Nanobody variants against a Phyllobacteriaceae polynucleotide kinase

The starting design is a 125-residue nanobody (VHH), modelled against a helical stretch and the neighbouring loops of a polynucleotide kinase from Phyllobacteriaceae.

Target sequence: MSGWIGVDFDRTLAVYNGWKGYNHLGEPIMPMVDRIKRWLANGVEVRIFTARWCDVENRQTLQTLMHAWLAKLDIPPLKITNEKDFDTIEIWDDIAVGVEPNTGQCRMGPTGRPLW

Starting nanobody: EVQLVESGGGLVQPGGSLRLSCAASGVTQEILVMGWFRQAPGKGREFVATHGRVGSISRTNYADSVKGRFTISRDNAGNSVYLQMNSLRAEDTAVYYCLFLADSLVYGFEFYVYWGQGTQVTVSS

Numbering runs sequentially along each chain and follows no antibody scheme. Every structure and every change in binding here is computed, not measured.

In the nanobody's CDR3, F109 lies against target E27, P28, W69, K72 and L73, and F111 against target L65, W69 and K72. Target K72 also forms a salt bridge with binder D103 and a hydrogen bond with the backbone of G108. Binder L101, E110 and V113 meet target L65, H24 and N23, respectively. V33 in CDR1 rests on target T64, while in CDR2, V54 covers target A71 and K72 and R59 reaches P77. From the framework, F37 and F47 touch target Q60, and W115 hydrogen-bonds to target Y22. Each variant is made from the baseline, the best design so far, and compared with it.

1. F109L may render the nanobody far less potent at binding the target than the starting design. The CDR3 phenylalanine spans target loop residues E27 and P28 and helix residues W69, K72 and L73. With leucine, no reliable pose emerges, so there are no new contacts to inspect. Leucine is still hydrophobic, which suggests that this patch prefers the flat face of an aromatic ring. The baseline keeps F109.

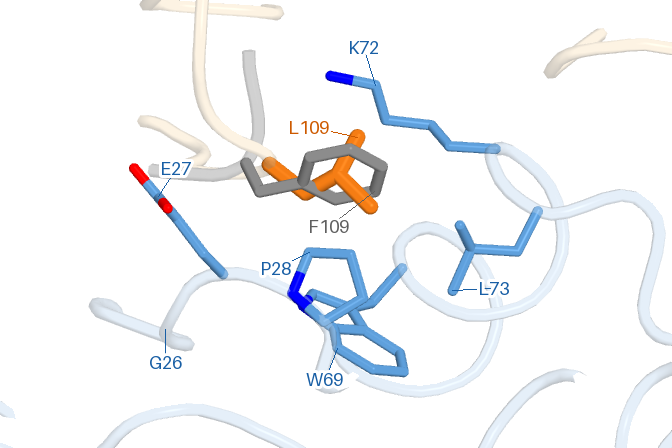
F109L, with the old side chain in gray, the new one in orange, and target residues including P28, W69, K72 and L73 in blue. In every panel, a dashed line is a polar contact in that particular model; some don't hold up in repeat predictions, and the text doesn't count them.

2. If the nanobody undergoes F111Y, its complex with the target is predicted to form far less readily. In the baseline, this CDR3 ring sits among target L65, W69 and K72, but the variant cannot be placed with confidence. Tyrosine adds only a hydroxyl, so a plausible reading is that the site has no room or no hydrogen-bond partner for a polar tip. F111 stays.

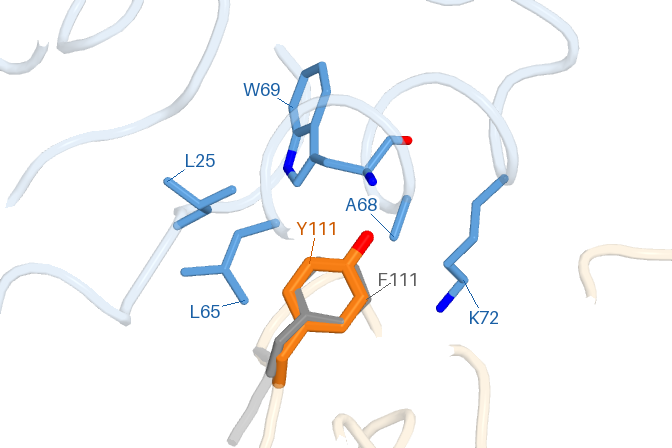
F111Y beside target L25, L65, A68, W69 and K72.

3. The variant with L32A and G55N is expected to bind more tightly than the baseline. L32 in CDR1 only grazes target K72, and alanine makes no lasting contact. In CDR2, G55 has no steady partner, whereas N55 hydrogen-bonds to the backbone of target K72. Elsewhere, binder V113 gains target L65 and R59 loses target P77. The new hydrogen bond may explain the gain, though neither mutation is tested alone. Both enter the baseline.

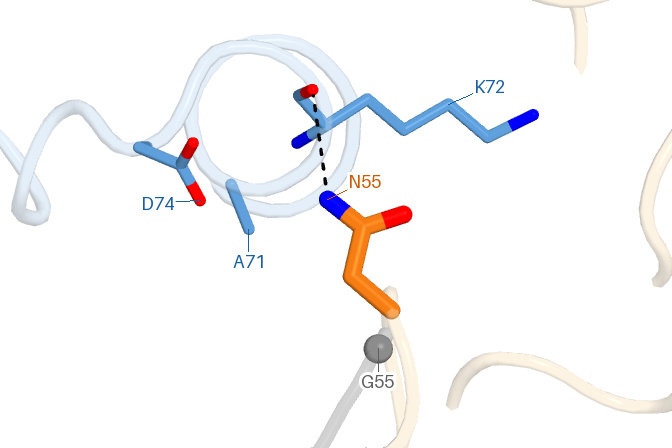
G55N near target A71, K72 and D74.

4. N55I, L101A and V113I, placed together in the baseline, seem strongly unfavorable to predicted binding. Beforehand, N55 bonds to the target K72 backbone, while in CDR3, L101 covers target T64 and L65 and V113 meets N23, T61 and L65. The variant has no dependable pose. Isoleucine at 55 cannot make a side-chain hydrogen bond, alanine at 101 offers less nonpolar surface, and isoleucine at 113 adds bulk. Any of these could contribute, and none is kept.

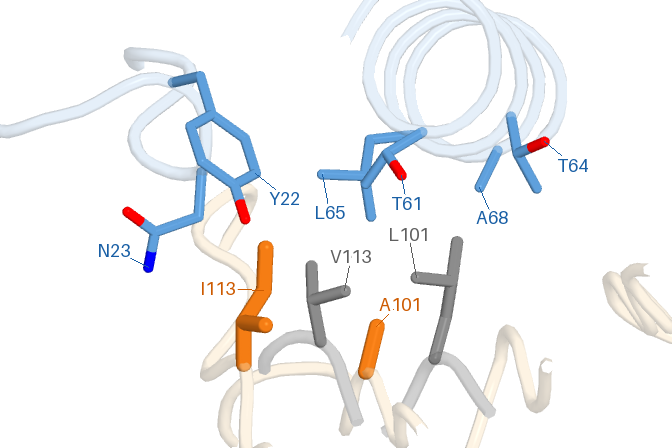
V113I and L101A with target Y22, N23, T61, T64, L65 and A68.

5. N55H, Y107H and V113F together may make the nanobody a much weaker binder than the baseline, according to the prediction. H55 hydrogen-bonds to target D74 in place of the K72 backbone. In CDR3, H107 brushes target E27 as the tyrosine does, and F113 adds target Y22 to N23, T61 and L65. These contacts do not explain so large a loss, and touching more residues evidently need not help. The baseline is unchanged.

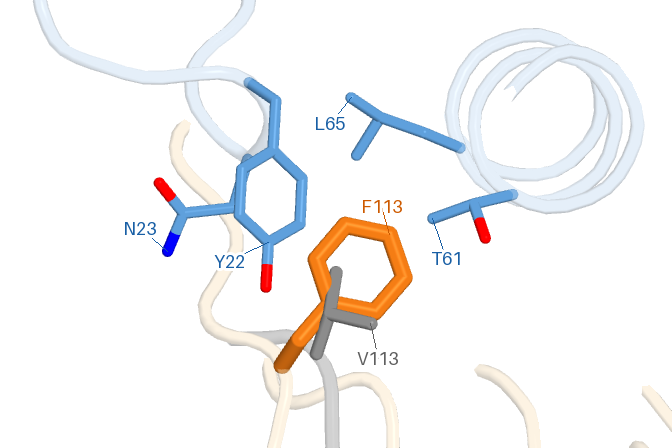
V113F among target Y22, N23, T61 and L65.

6. With G52L, the complex is predicted to form more readily. Glycine at this CDR2 position makes no steady contact, while leucine reaches A68 and A71 on the target helix. Binder I57 also settles against A71 and R59 regains target P77, although V113 loses target T61. Small alanine side chains leave a shallow nonpolar surface on a helix, and leucine probably helps by covering it. The gain belongs to this single mutation, which joins the baseline.

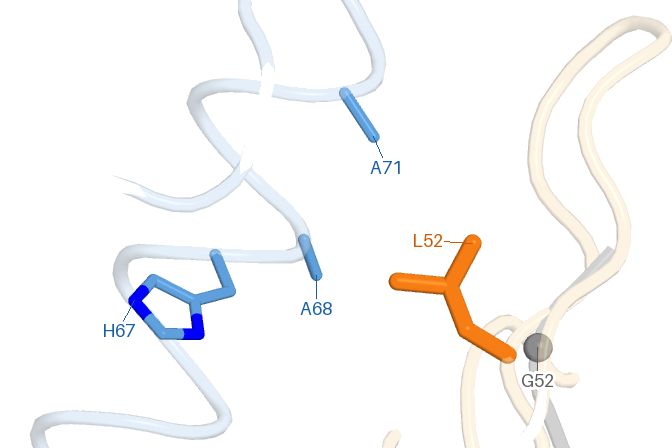
G52L facing target H67, A68 and A71.

7. The F109P variant should, by prediction, bind less tightly than the baseline. Proline keeps target P28 and W69 and picks up E27, but gives up the phenylalanine's contacts with K72 and L73. Its compact ring seems unable to reach as far along the helix. Size cannot be the whole explanation, since the larger leucine causes a steeper drop on the starting design. F109 is retained.

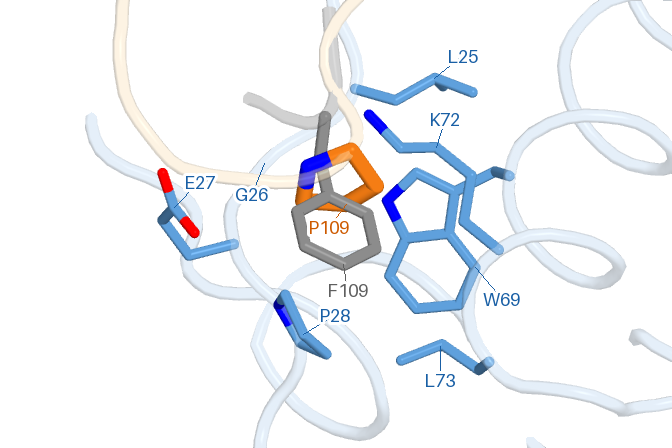
F109P with target E27, P28, W69, K72 and L73.

8. It seems that F109W, placed in the baseline, is of little consequence for predicted binding. Tryptophan holds target P28, W69, K72 and L73 and adds E27, while binder V113 slips off target L65. This fits the idea that an aromatic face suits the patch, with no evident reward for a larger one. The mutation is not carried forward.

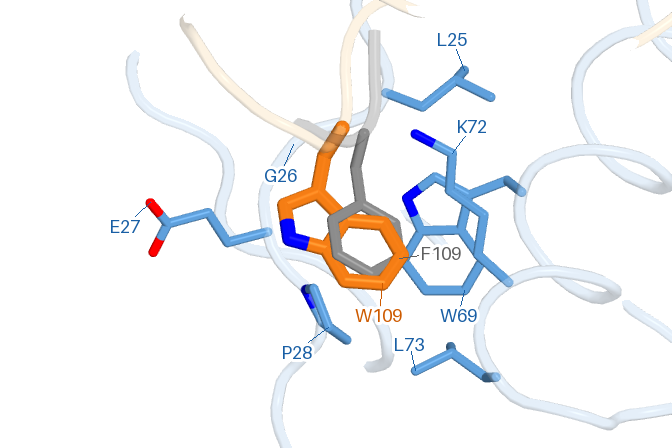
F109W against target E27, P28, W69, K72 and L73.

9. I57L, F109Y and F111R may together leave the nanobody far less potent in modelled binding. In the baseline, I57 in CDR2 touches target A71, F109 covers P28, W69, K72 and L73, and F111 covers L65, A68, W69 and K72. The variant's placement is too uncertain to give contacts. A charged arginine in the largely nonpolar site of F111 is a reasonable suspect, but its effect cannot be separated from the others. All three are dropped.

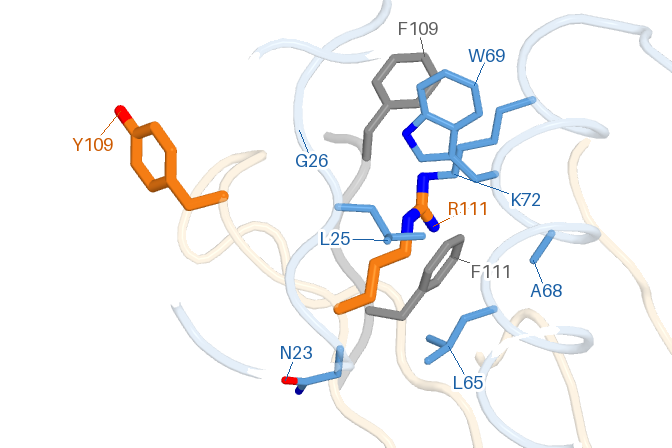
F109Y and F111R, laid onto the earlier design's pose, near target L65, A68, W69 and K72.

10. If CDR3 takes on G108P, E110S and V113L, the complex is expected to form more readily. P108 preserves the backbone hydrogen bond to target K72. E110 lies against target H24 and hydrogen-bonds to it, whereas S110 bonds to the backbone of target L25. V113 rests on target N23 and L65, while L113 only skims these and T61. The backbone of binder F109 also gains a hydrogen bond to target E27. Proline may stiffen CDR3, and the short serine may let it approach the target loop, but the credit belongs to the set. All three enter the baseline.

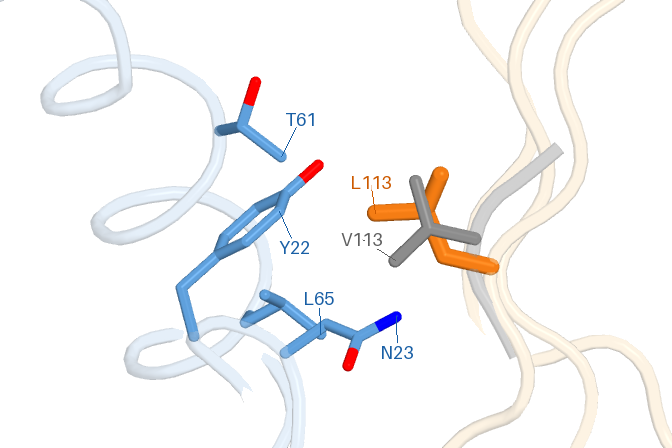
V113L beside target Y22, N23, T61 and L65.

11. On this baseline, the F109W variant is expected to bind about as well as its parent. Both rings contact target E27, P28, W69, K72 and L73, but W109 lacks the backbone hydrogen bond to E27. Meanwhile, binder Y107 gains target H24, L113 gains Y22, and the F111 backbone bonds to target N23. The gains and the loss may offset each other. F109 stays.

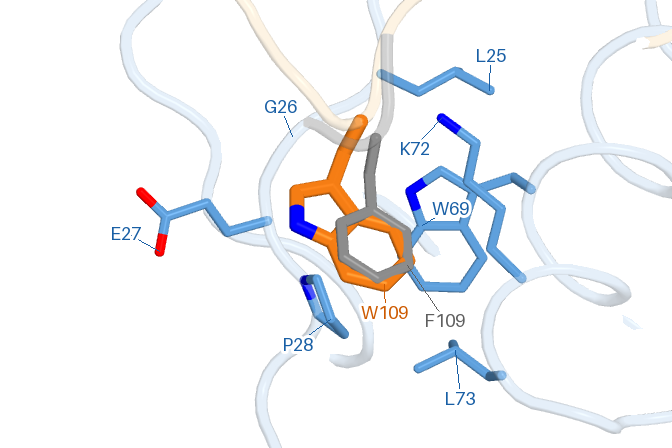
F109W with target L25, E27, P28, W69, K72 and L73.

12. M34V appears inconsequential for computed binding. Neither methionine nor valine at this CDR1 position makes steady contact with the target, as expected of a side chain that usually points into the nanobody core. Binder L113 sits more firmly on target L65, without a clear benefit. The baseline keeps M34.

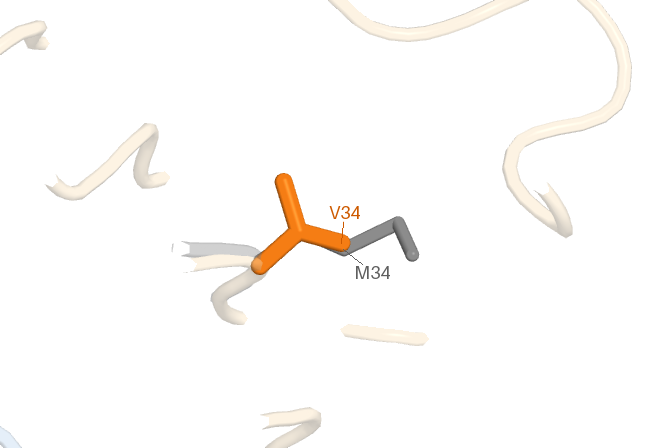
M34V, with no target residue close enough to be drawn.

13. Q29T with F109W may leave predicted potency about equal to that of the baseline. Position 29 in CDR1 has no stable target contact before or after. Tryptophan again covers the same patch as phenylalanine and loses the backbone bond to target E27, while binder Y107 gains target H24 and the F111 backbone bonds to N23. The resemblance to variant 11 suggests that Q29T adds little. Neither mutation is kept.

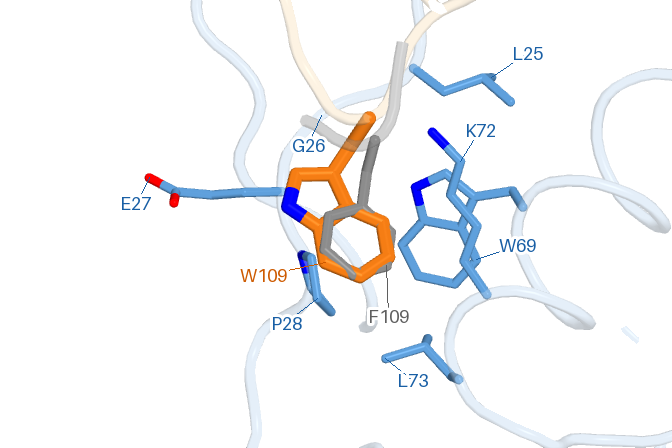
F109W near target E27, P28, W69, K72 and L73.

14. After R53S and S58G, the complex is predicted to form about as readily as before. Both positions are in CDR2, and neither engages the target steadily with its old or new residue. Their neighbours L52, V54, I57 and R59 appear to do the loop's packing, which may be why even removing a charge matters little. The baseline stands.

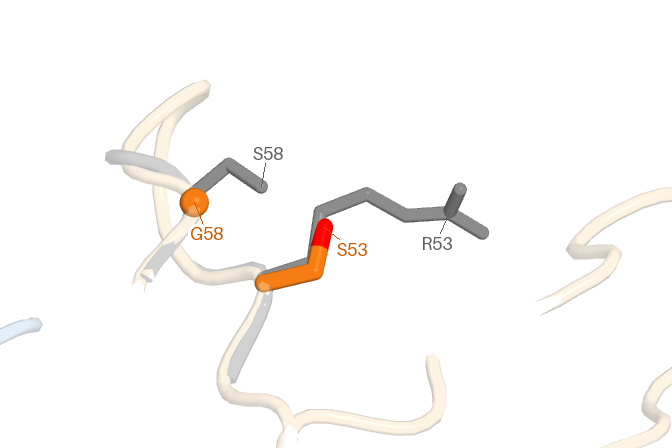
R53S and S58G, with no target residue near enough to show.

15. The Y107N variant should match the baseline in predicted binding, or nearly so. Y107 in CDR3 lightly touches target H24 and E27, whereas asparagine lies against E27 and hydrogen-bonds to it. Binder F109 in turn loses both its packing and its backbone bond with E27. The target residue seems simply to exchange partners, and the mutation is not adopted.

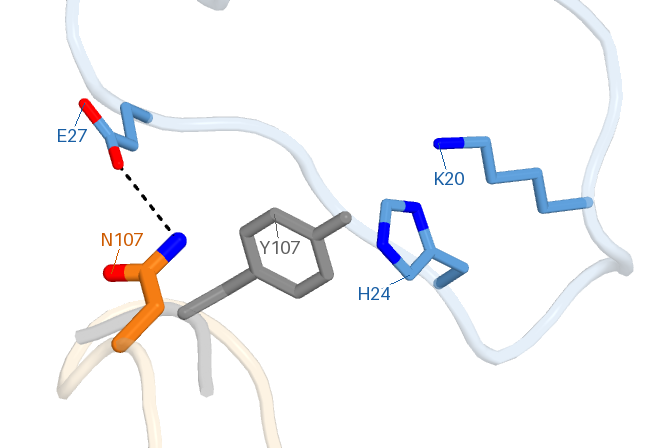
Y107N with target K20, H24 and E27.

16. V33I and F111R, placed in the baseline, seem highly unfavorable to modelled binding. V33 in CDR1 rests on target T64, and F111 on L65, A68, W69 and K72; the variant yields no trustworthy pose. Arginine would bring a positive charge into a nonpolar site beside target K72. That reading agrees with variant 9, although F111R is never tested alone and V33I may contribute. Neither is kept.

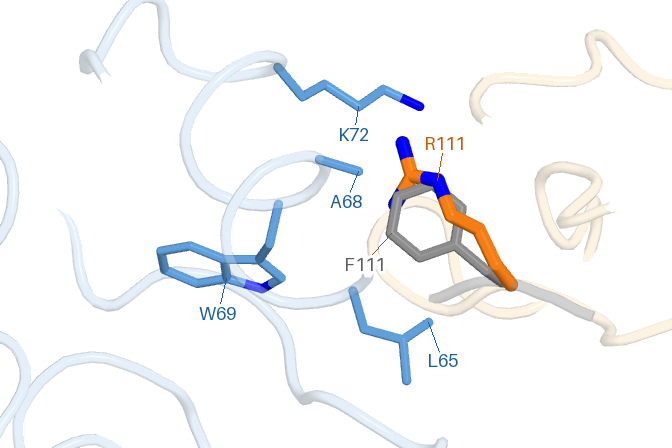
F111R beside target L65, A68, W69 and K72.

The best design overall is variant 10, which carries L32A, G52L, G55N, G108P, E110S and V113L. It is predicted to bind far better than the starting design, and its interface is modelled with confidence.

Final nanobody: EVQLVESGGGLVQPGGSLRLSCAASGVTQEIAVMGWFRQAPGKGREFVATHLRVNSISRTNYADSVKGRFTISRDNAGNSVYLQMNSLRAEDTAVYYCLFLADSLVYPFSFYLYWGQGTQVTVSS

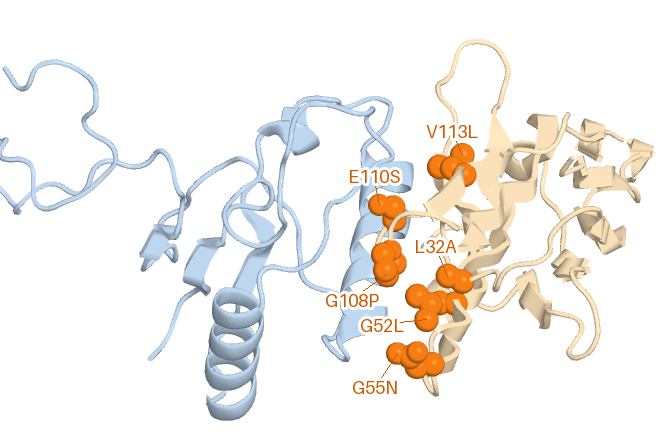
The whole final complex, with the target in pale blue, the nanobody in pale orange, and side chains that differ from the start as orange spheres.

The predictions favor a binder that covers the nonpolar face of the target helix, from L65 to L73, with aromatic rings in CDR3. Binder position 111 does best with phenylalanine among the residues tried, and 109 accepts phenylalanine or tryptophan about equally. Leucine at 52, over target A68 and A71, is the one improvement traced to a single mutation. Nonpolar V33, V54, I57 and L101 extend the binder's cover of the helix, with F37 and F47 on target Q60 and R59 on P77, although none of these is probed alone.

Around this core, the favored design holds target K72 through the D103 salt bridge and the P108 backbone, and hydrogen-bonds to the target loop at L25 and E27 through S110 and the F109 backbone. P108, S110 and L113 are supported only as a group, as are A32 and N55, and the N55 hydrogen bond is not among the final model's steady contacts. Substitutions tried at binder positions 29, 34, 53, 58 and 107 make little difference. The predictions argue against leucine or proline at 109, against tyrosine and probably arginine at 111, and against assuming that an added contact means tighter binding.